# Side-chain substitutions in a minibinder against an Ignavibacterium acyl-CoA thioesterase

The target is an acyl-CoA thioesterase from Ignavibacterium, possibly a single domain of it. The site spans several strands, neighbouring loops and the N-terminus.

Target sequence: MTRIEINLPEKFIFSIEIPLRISDINYGGHLGNDSVLSIFQEARIKFLNQFGYSEIDIEGSSIIMTDSAIQYKSQGYYGDILLVEITVGDFQKVTCDFYYRAANKTKGNIIAVGKTGIAFFDYKKNKLTSVPDKFVKLIERLKAE

Starting binder, 76 residues: SDFYLATVKTDDGYTISFFIWYDDDDGKWWALLLVKPSDSDVTVARKEVEAERDGDEFIVRFELDGKEREYTLKLN

The predicted pose of the binder on its target:
């Protein structure tokens, strides 16, 4: 089995601007590592919301995060606006990967890149469930645009 | 029940979590494997494989670190 790596795909299908808040800043005066994962989650939620989805309802299934990997490329500071980009890939039976890239909107430097493993779960049946076909086709359509 | 959890500590320093379920659509048992170093909470590998049910046990086979591995997991 292959170790988890971040190989950014060529195309991102969603972007959002997220201003850094003081709660994102650690005691060292820069963007905290735990804050990066939360910012990626915020971007993921906004992406899903565009299609009437949420983390608890994608075509009737919920998602959970199975794993995460983040590479910290440069520092972020209070007052920065992050441009966060998302794409989705690596579809398996019950899992997929979300990919993230955060850059300083004004300066253009890359702050962080990330990948989260996402599994689909049915809380009524209390078990893993297949990635919904409509979700796969949505991602394919967005990548073709 | 058609969903099971199992955990194995390997002799070479991994903890492997097995999420085993019956897929109603294809009529097969599956396992999602999450692999972490036993002294870490960081998952370093993930894979989905078929699981073979044999009575009260599941047999799961996979490769990790160049080694073929097989675990028999009890349904109790």
């Amino acid at each position: 089995m292959t170790r988890i790596e971040i190989n950014l795909p060529e195309k991102f299908i969603f972007s959002i601007e997220i201003p850094l808040r003081i709660s994102d800043i650690n005691y060292g005066g820069h963007l905290g590592n735990d804050s990066v994962l939360s910012i990626f989650q915020e971007a993921r939620i906004k992406f899903l919301n565009q299609f009437g989805y949420s983390e608890i309802d994608i075509e009737g299934s919920s998602i959970i995060m199975t794993d995460s990997a983040i590479q910290y490329k440069s520092q972020g500071y209070y007052g920065d606006i992050l441009l966060v980009e998302i794409t989705v890939g690596d579809f398996q039976k019950v899992t997929c990967d979300f990919y993230y890239r955060a850059a300083n909107k004004t300066k253009g430097n890359i702050i962080a890149v990330g990948k989260t493993g996402i599994a689909f779960f049915d809380y009524k049946k209390n078990k893993l469930t297949s990635v919904p076909d409509k979700f796969v086709k949505l991602i394919e359509r967005l990548k073709a645009e | 029940s058609d969903f099971y959890l199992a955990t194995v500590k390997t002799d070479d320093g991994y903890t492997i979590s097995f999420f085993i379920w019956y897929d109603d659509d294809d009529g097969k048992w599956w396992a999602l494997l999450l692999v972490k170093p036993s002294d870490s909470d960081v998952t370093v590998a993930r894979k989905e494989v078929e699981a073979e049910r044999d009575g009260d046990e599941f047999i799961v086979r996979f490769e990790l670190d160049g080694k073929e591995r097989e675990y028999t997991l009890k349904l109790n």

All structures and outcomes here are computed predictions, and real binding may differ. Each round modifies the incumbent, meaning the best design so far.

## Round 1: W21F

The W21F variant is predicted to bind more strongly than the starting design, and becomes the incumbent. On binder strand 2, tryptophan lies against target V94 and L128, while phenylalanine meets K93 and V94. The smaller ring may fit this mostly greasy patch better. The gain comes despite binder Y22 and D24 losing their polar links to target K127, and D24 also to K125.

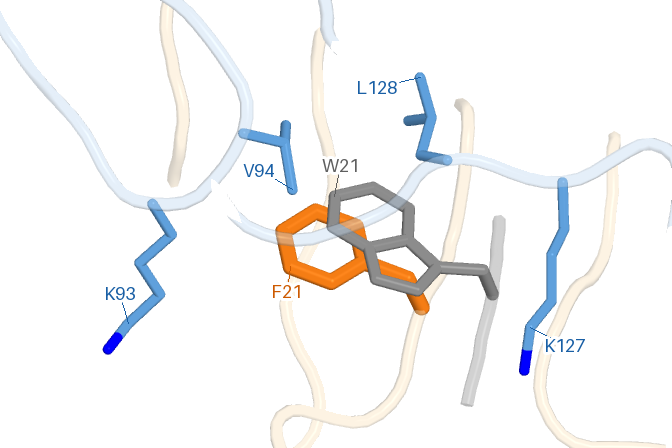
W21F beside target K93, V94, K127 and L128, with the old side chain gray, the new one orange and target residues blue. Dashes in these pictures mark polar contacts in a single prediction; only those that persist from model to model count as bonds in the text.

## Round 2: E48Q/F62M

With E48Q/F62M in place, predicted binding falls. Binder E48, on strand 4, hydrogen-bonds to the target's K93–T95 backbone and T95 side chain. Glutamine bonds to Q92 and T95 but keeps only the K93 backbone link, plausibly because an amide is a poorer acceptor than a carboxylate. Binder M62 also only grazes target M1, where phenylalanine rested, so either change could be responsible.

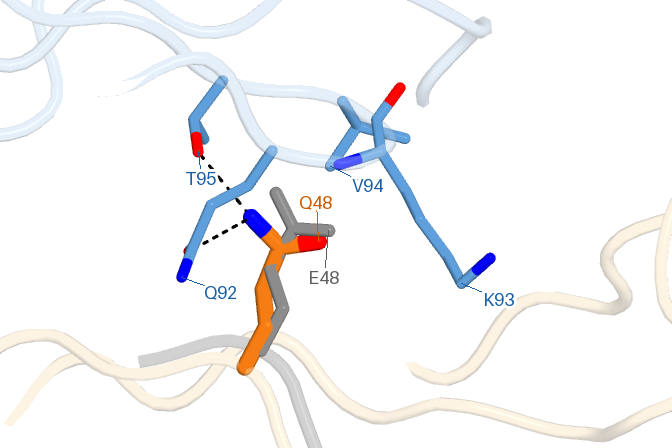
E48Q with target Q92, K93, V94 and T95.

## Round 3: T43K/V44L

T43K/V44L makes the binder far worse in the model. Lysine at loop position 43 touches target D67 as threonine did, without forming a salt bridge. Leucine at 44 leans on target I4, but the backbone hydrogen bond to it disappears. Binder Y14, K47 and F62 also lose target R3 or M1, suggesting a dislodged N-terminal segment.

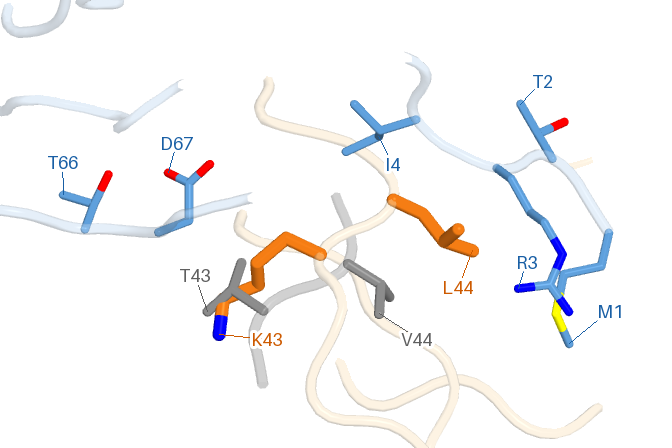
T43K/V44L with target M1 through I4, T66 and D67.

## Round 4: D2L

With D2L, expected binding is about the same as the incumbent's, and the substitution is not kept. The aspartate's salt bridge to target K127 goes, and leucine finds no lasting partner. An exposed ion pair on a terminal loop may simply be worth little.

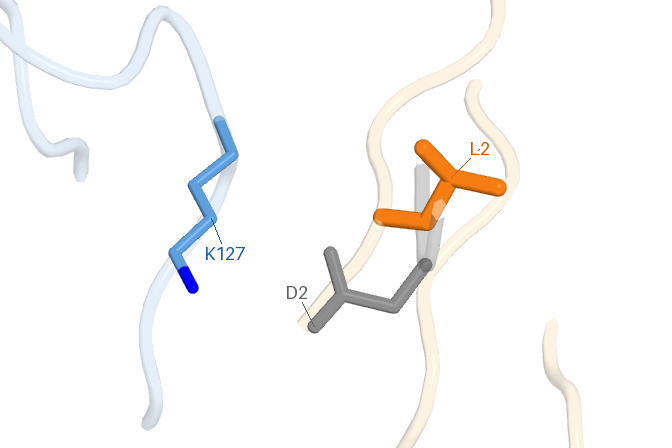
D2L near target K127.

## Round 5: Y14K/A45R

The predicted verdict on Y14K/A45R is much weaker binding. Binder Y14 loses its hydrogen bond to target R3, position 45 leaves target M1, and neither new side chain engages. Neighbouring binder contacts with M1 and I4 vanish too. Positive charge near R3, bulk near M1, or both could explain it.

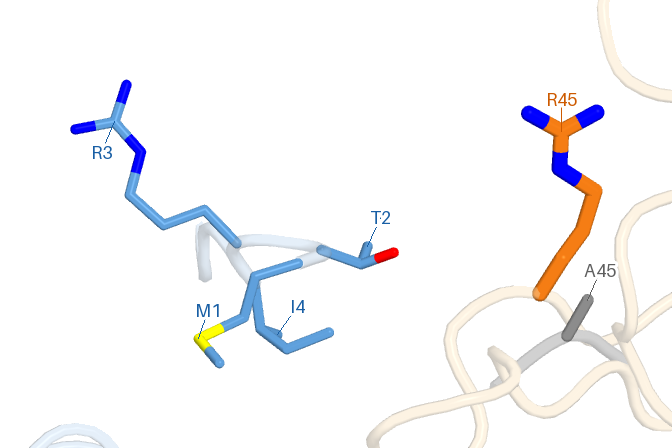
A45R with target M1, T2, R3 and I4.

## Round 6: F21Y

The F21Y variant is a far weaker predicted binder than the incumbent. Phenylalanine sits against target K93 and V94, but with tyrosine the model finds no reliable arrangement of the complex. The added hydroxyl may be awkward to accommodate, though there are no contacts to confirm that.

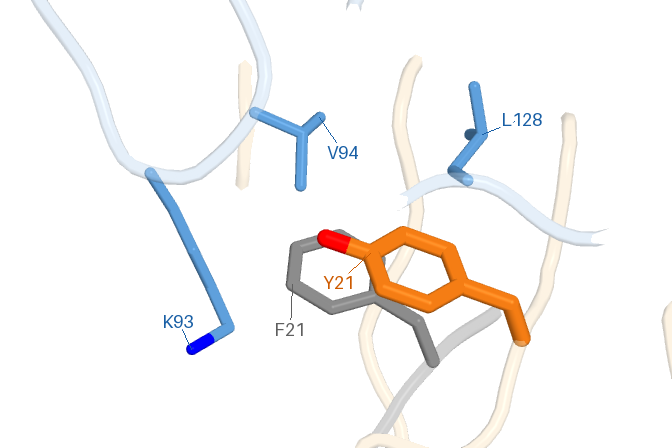
F21Y with target K93, V94 and L128.

## Round 7: V35N/R46F

With V35N/R46F, computed binding drops sharply and the docking becomes uncertain. Binder V35 offered a nonpolar surface to target M1, and binder R46 paired with target D67 and D97. Asparagine is polar and phenylalanine uncharged, so both look mismatched, but their effects cannot be separated.

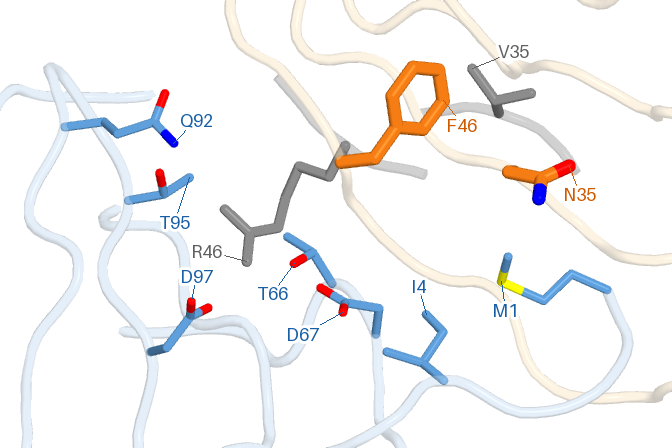
V35N/R46F with target M1, I4, T66, D67, Q92, T95 and D97.

## Round 8: L34R/E48K

L34R/E48K is expected to bind much worse, and in a different pose. Binder residue 34, formerly against target T66, now forms salt bridges with D67 and D97 while approaching the like-charged K115. Lysine at 48 cannot accept hydrogen bonds as glutamate did, and loses the target's Q92–T95 stretch entirely. The new salt bridges evidently do not compensate.

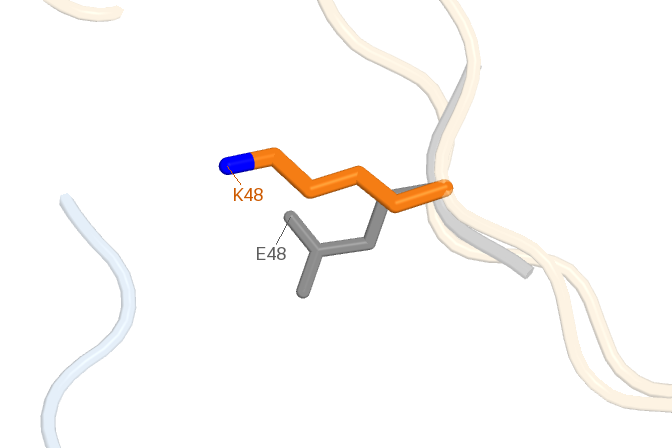
E48K, with the old binder laid onto the new pose and no target residue close enough to draw.

## Round 9: A45L/D65N

With A45L/D65N, modelled binding is weaker than the incumbent's. Leucine fails to keep alanine's contact with target M1, and neutralising binder loop residue 65 removes a salt bridge to target R3. Binder Y14, V35 and V44 also release the N-terminal segment. This resembles round 5, where position 45 also grew, though both rounds carry a second substitution.

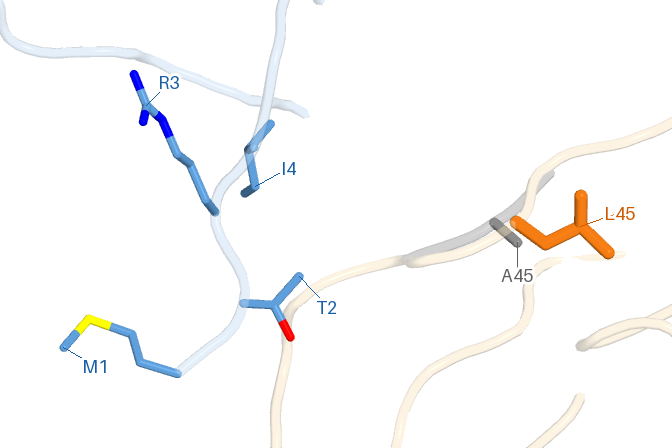
A45L with target M1, T2, R3 and I4.

## Round 10: F21L/D23Y

For F21L/D23Y, the prediction is a large loss of binding. Binder F21 covered target K93 and V94, and binder D23 paired with K93's charge. Neither replacement holds on to the target. Losing the ring, the acid or both probably undoes the grip on this loop.

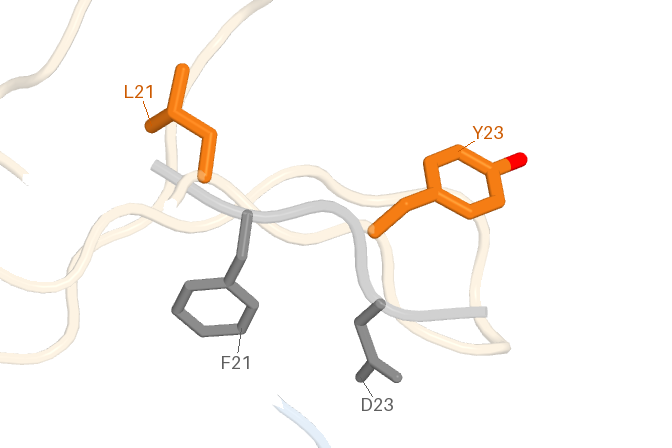
F21L/D23Y, with the old binder laid onto the new pose and no target residue near enough to draw.

## Round 11: A45G/K47A

The A45G/K47A variant is predicted to bind more strongly, and becomes the incumbent. Both substitutions trim binder strand 4. Glycine only brushes target M1 and I4, alanine keeps lysine's contact with M1, and binder L64 replaces F62 against that methionine. Less bulk or less positive charge may let the target's N-terminus settle better, even though binder R46 now lies near target K115. Neither substitution is tested alone.

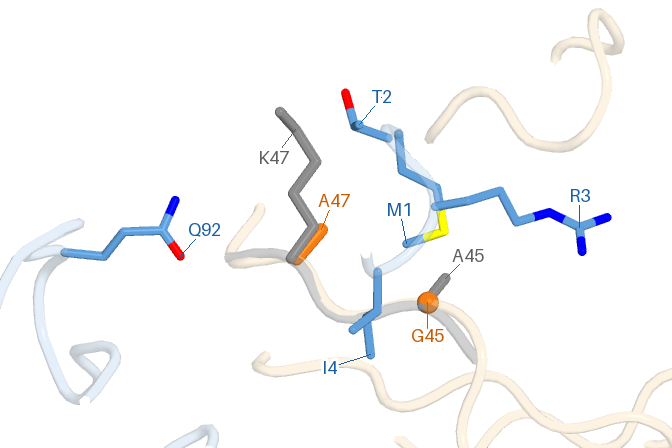
A45G/K47A with target M1 through I4 and Q92.

## Round 12: F3M

With F3M, predicted binding stays level, and the incumbent stands. Methionine on binder strand 1 touches target K127 and L128 just as phenylalanine does, and binder S1 gains a backbone hydrogen bond to K127. A flexible hydrophobe seems to serve as well as a ring here.

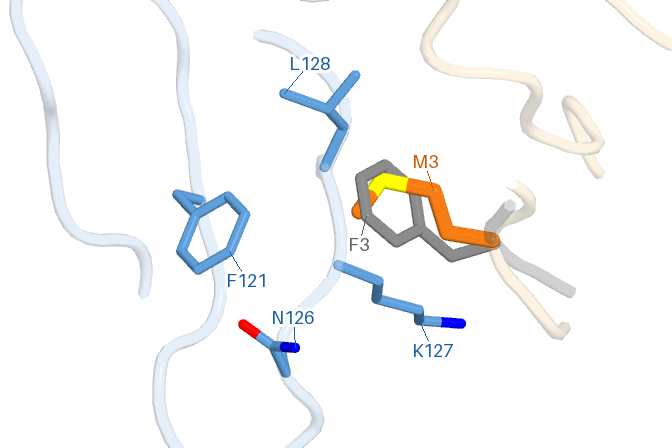
F3M with target F121, N126, K127 and L128.

## Round 13: L34S

L34S greatly weakens computed binding and leaves no dependable pose. Leucine on binder strand 3 rests against target T66, and serine is probably too small and polar to replace that surface. As a lone substitution, this points directly to position 34.

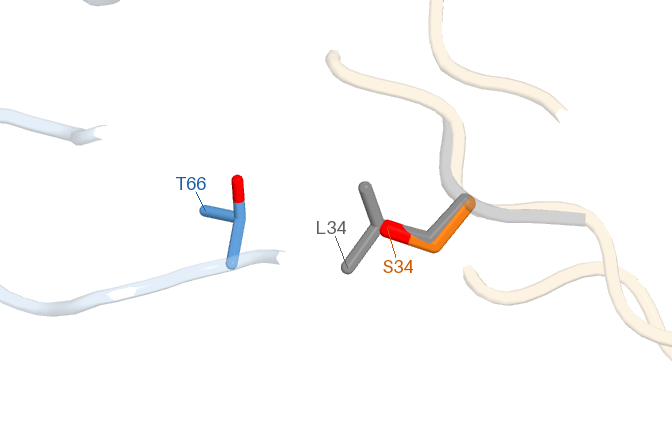
L34S near target T66, with the variant laid onto the earlier design's pose.

## Round 14: W30S/L64I

With W30S/L64I, expected binding is far below the incumbent's, and the binder cannot be placed with confidence. Binder W30 lay along target K93, and L64 against target M1. Removing the large ring is the more drastic change, but isoleucine's branching could contribute too.

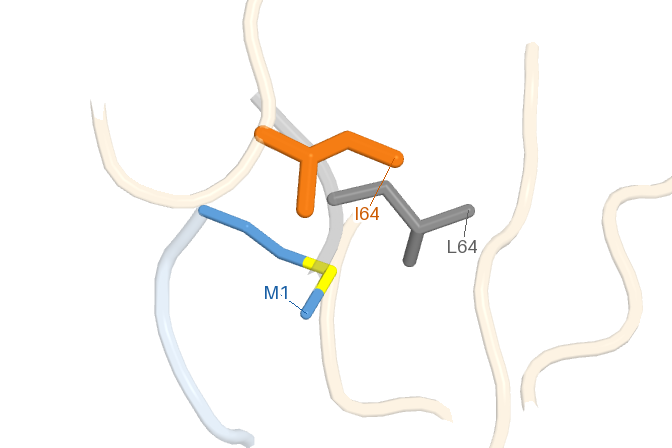
L64I near target M1.

## Round 15: F21Y

The modelled verdict on F21Y, now in the A45G/K47A background, is weaker binding. This time a pose survives: tyrosine keeps target V94 and L128 but loses K93, and binder E63 loses its hydrogen bonds to target M1. Binder F3, Y22 and T43 gain contacts without making up the difference. The penalty is milder than in round 6, but in the same direction.

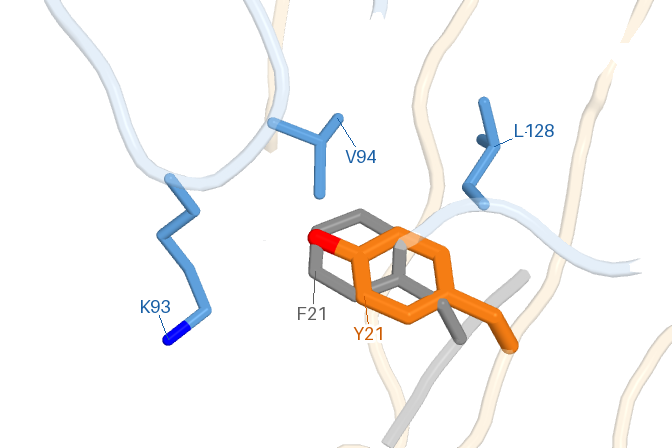
F21Y with target K93, V94 and L128.

## Round 16: T43V/E63P

The T43V/E63P variant is predicted to match the incumbent and is not adopted. Valine touches target D67 as threonine does. Proline, lacking a backbone NH, gives up binder E63's hydrogen bonds to target M1, while binder R46 gains a backbone bond to target T2, which may offset the loss.

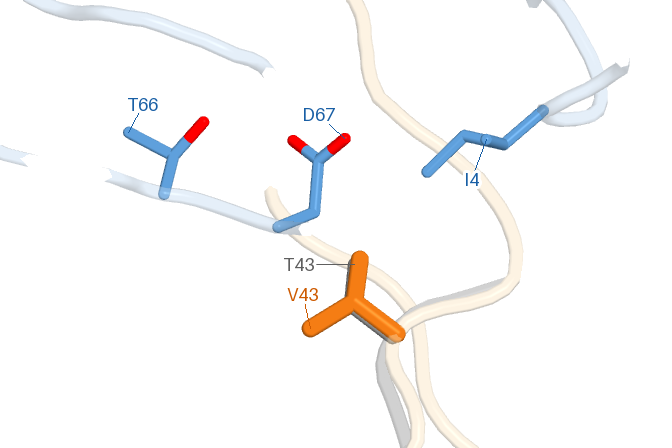
T43V with target I4, T66 and D67.

## The resulting design

The best design carries W21F/A45G/K47A. It is predicted to bind far better than the start, with a confidently modelled interface.

Final sequence: SDFYLATVKTDDGYTISFFIFYDDDDGKWWALLLVKPSDSDVTVGRAEVEAERDGDEFIVRFELDGKEREYTLKLN

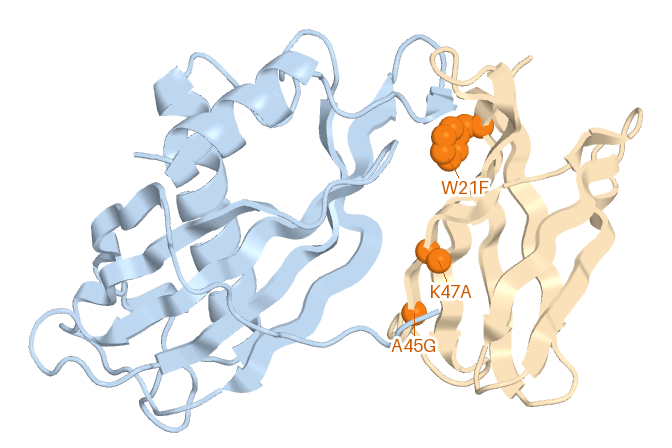
The final complex, with the target pale blue, the binder pale orange and side chains that differ from the start as orange spheres.

## What this target wants

Around target K93, V94 and L128, the predictions favor phenylalanine at binder position 21 over tryptophan or tyrosine. Against target T66, they favor leucine at 34 over serine.

At the target's N-terminus, they favor small residues at binder 45 and 47, with V35 and L64 against M1 and the V44 backbone bonded to I4. Designs with a larger side chain at 45 fare worse.

The favored designs also retain binder E48 for the target's K93–T95 backbone, R46 for D67 and D97, D23 and W30 for K93, and Y14 and D65 for R3. That evidence comes from paired substitutions, so individual contributions remain uncertain.

Binder positions 2, 3, 43 and 63 tolerate some change without predicted gain. Avoid crowding the target's N-terminus, and avoid trading established nonpolar contacts or backbone hydrogen bonds for extra positive charge.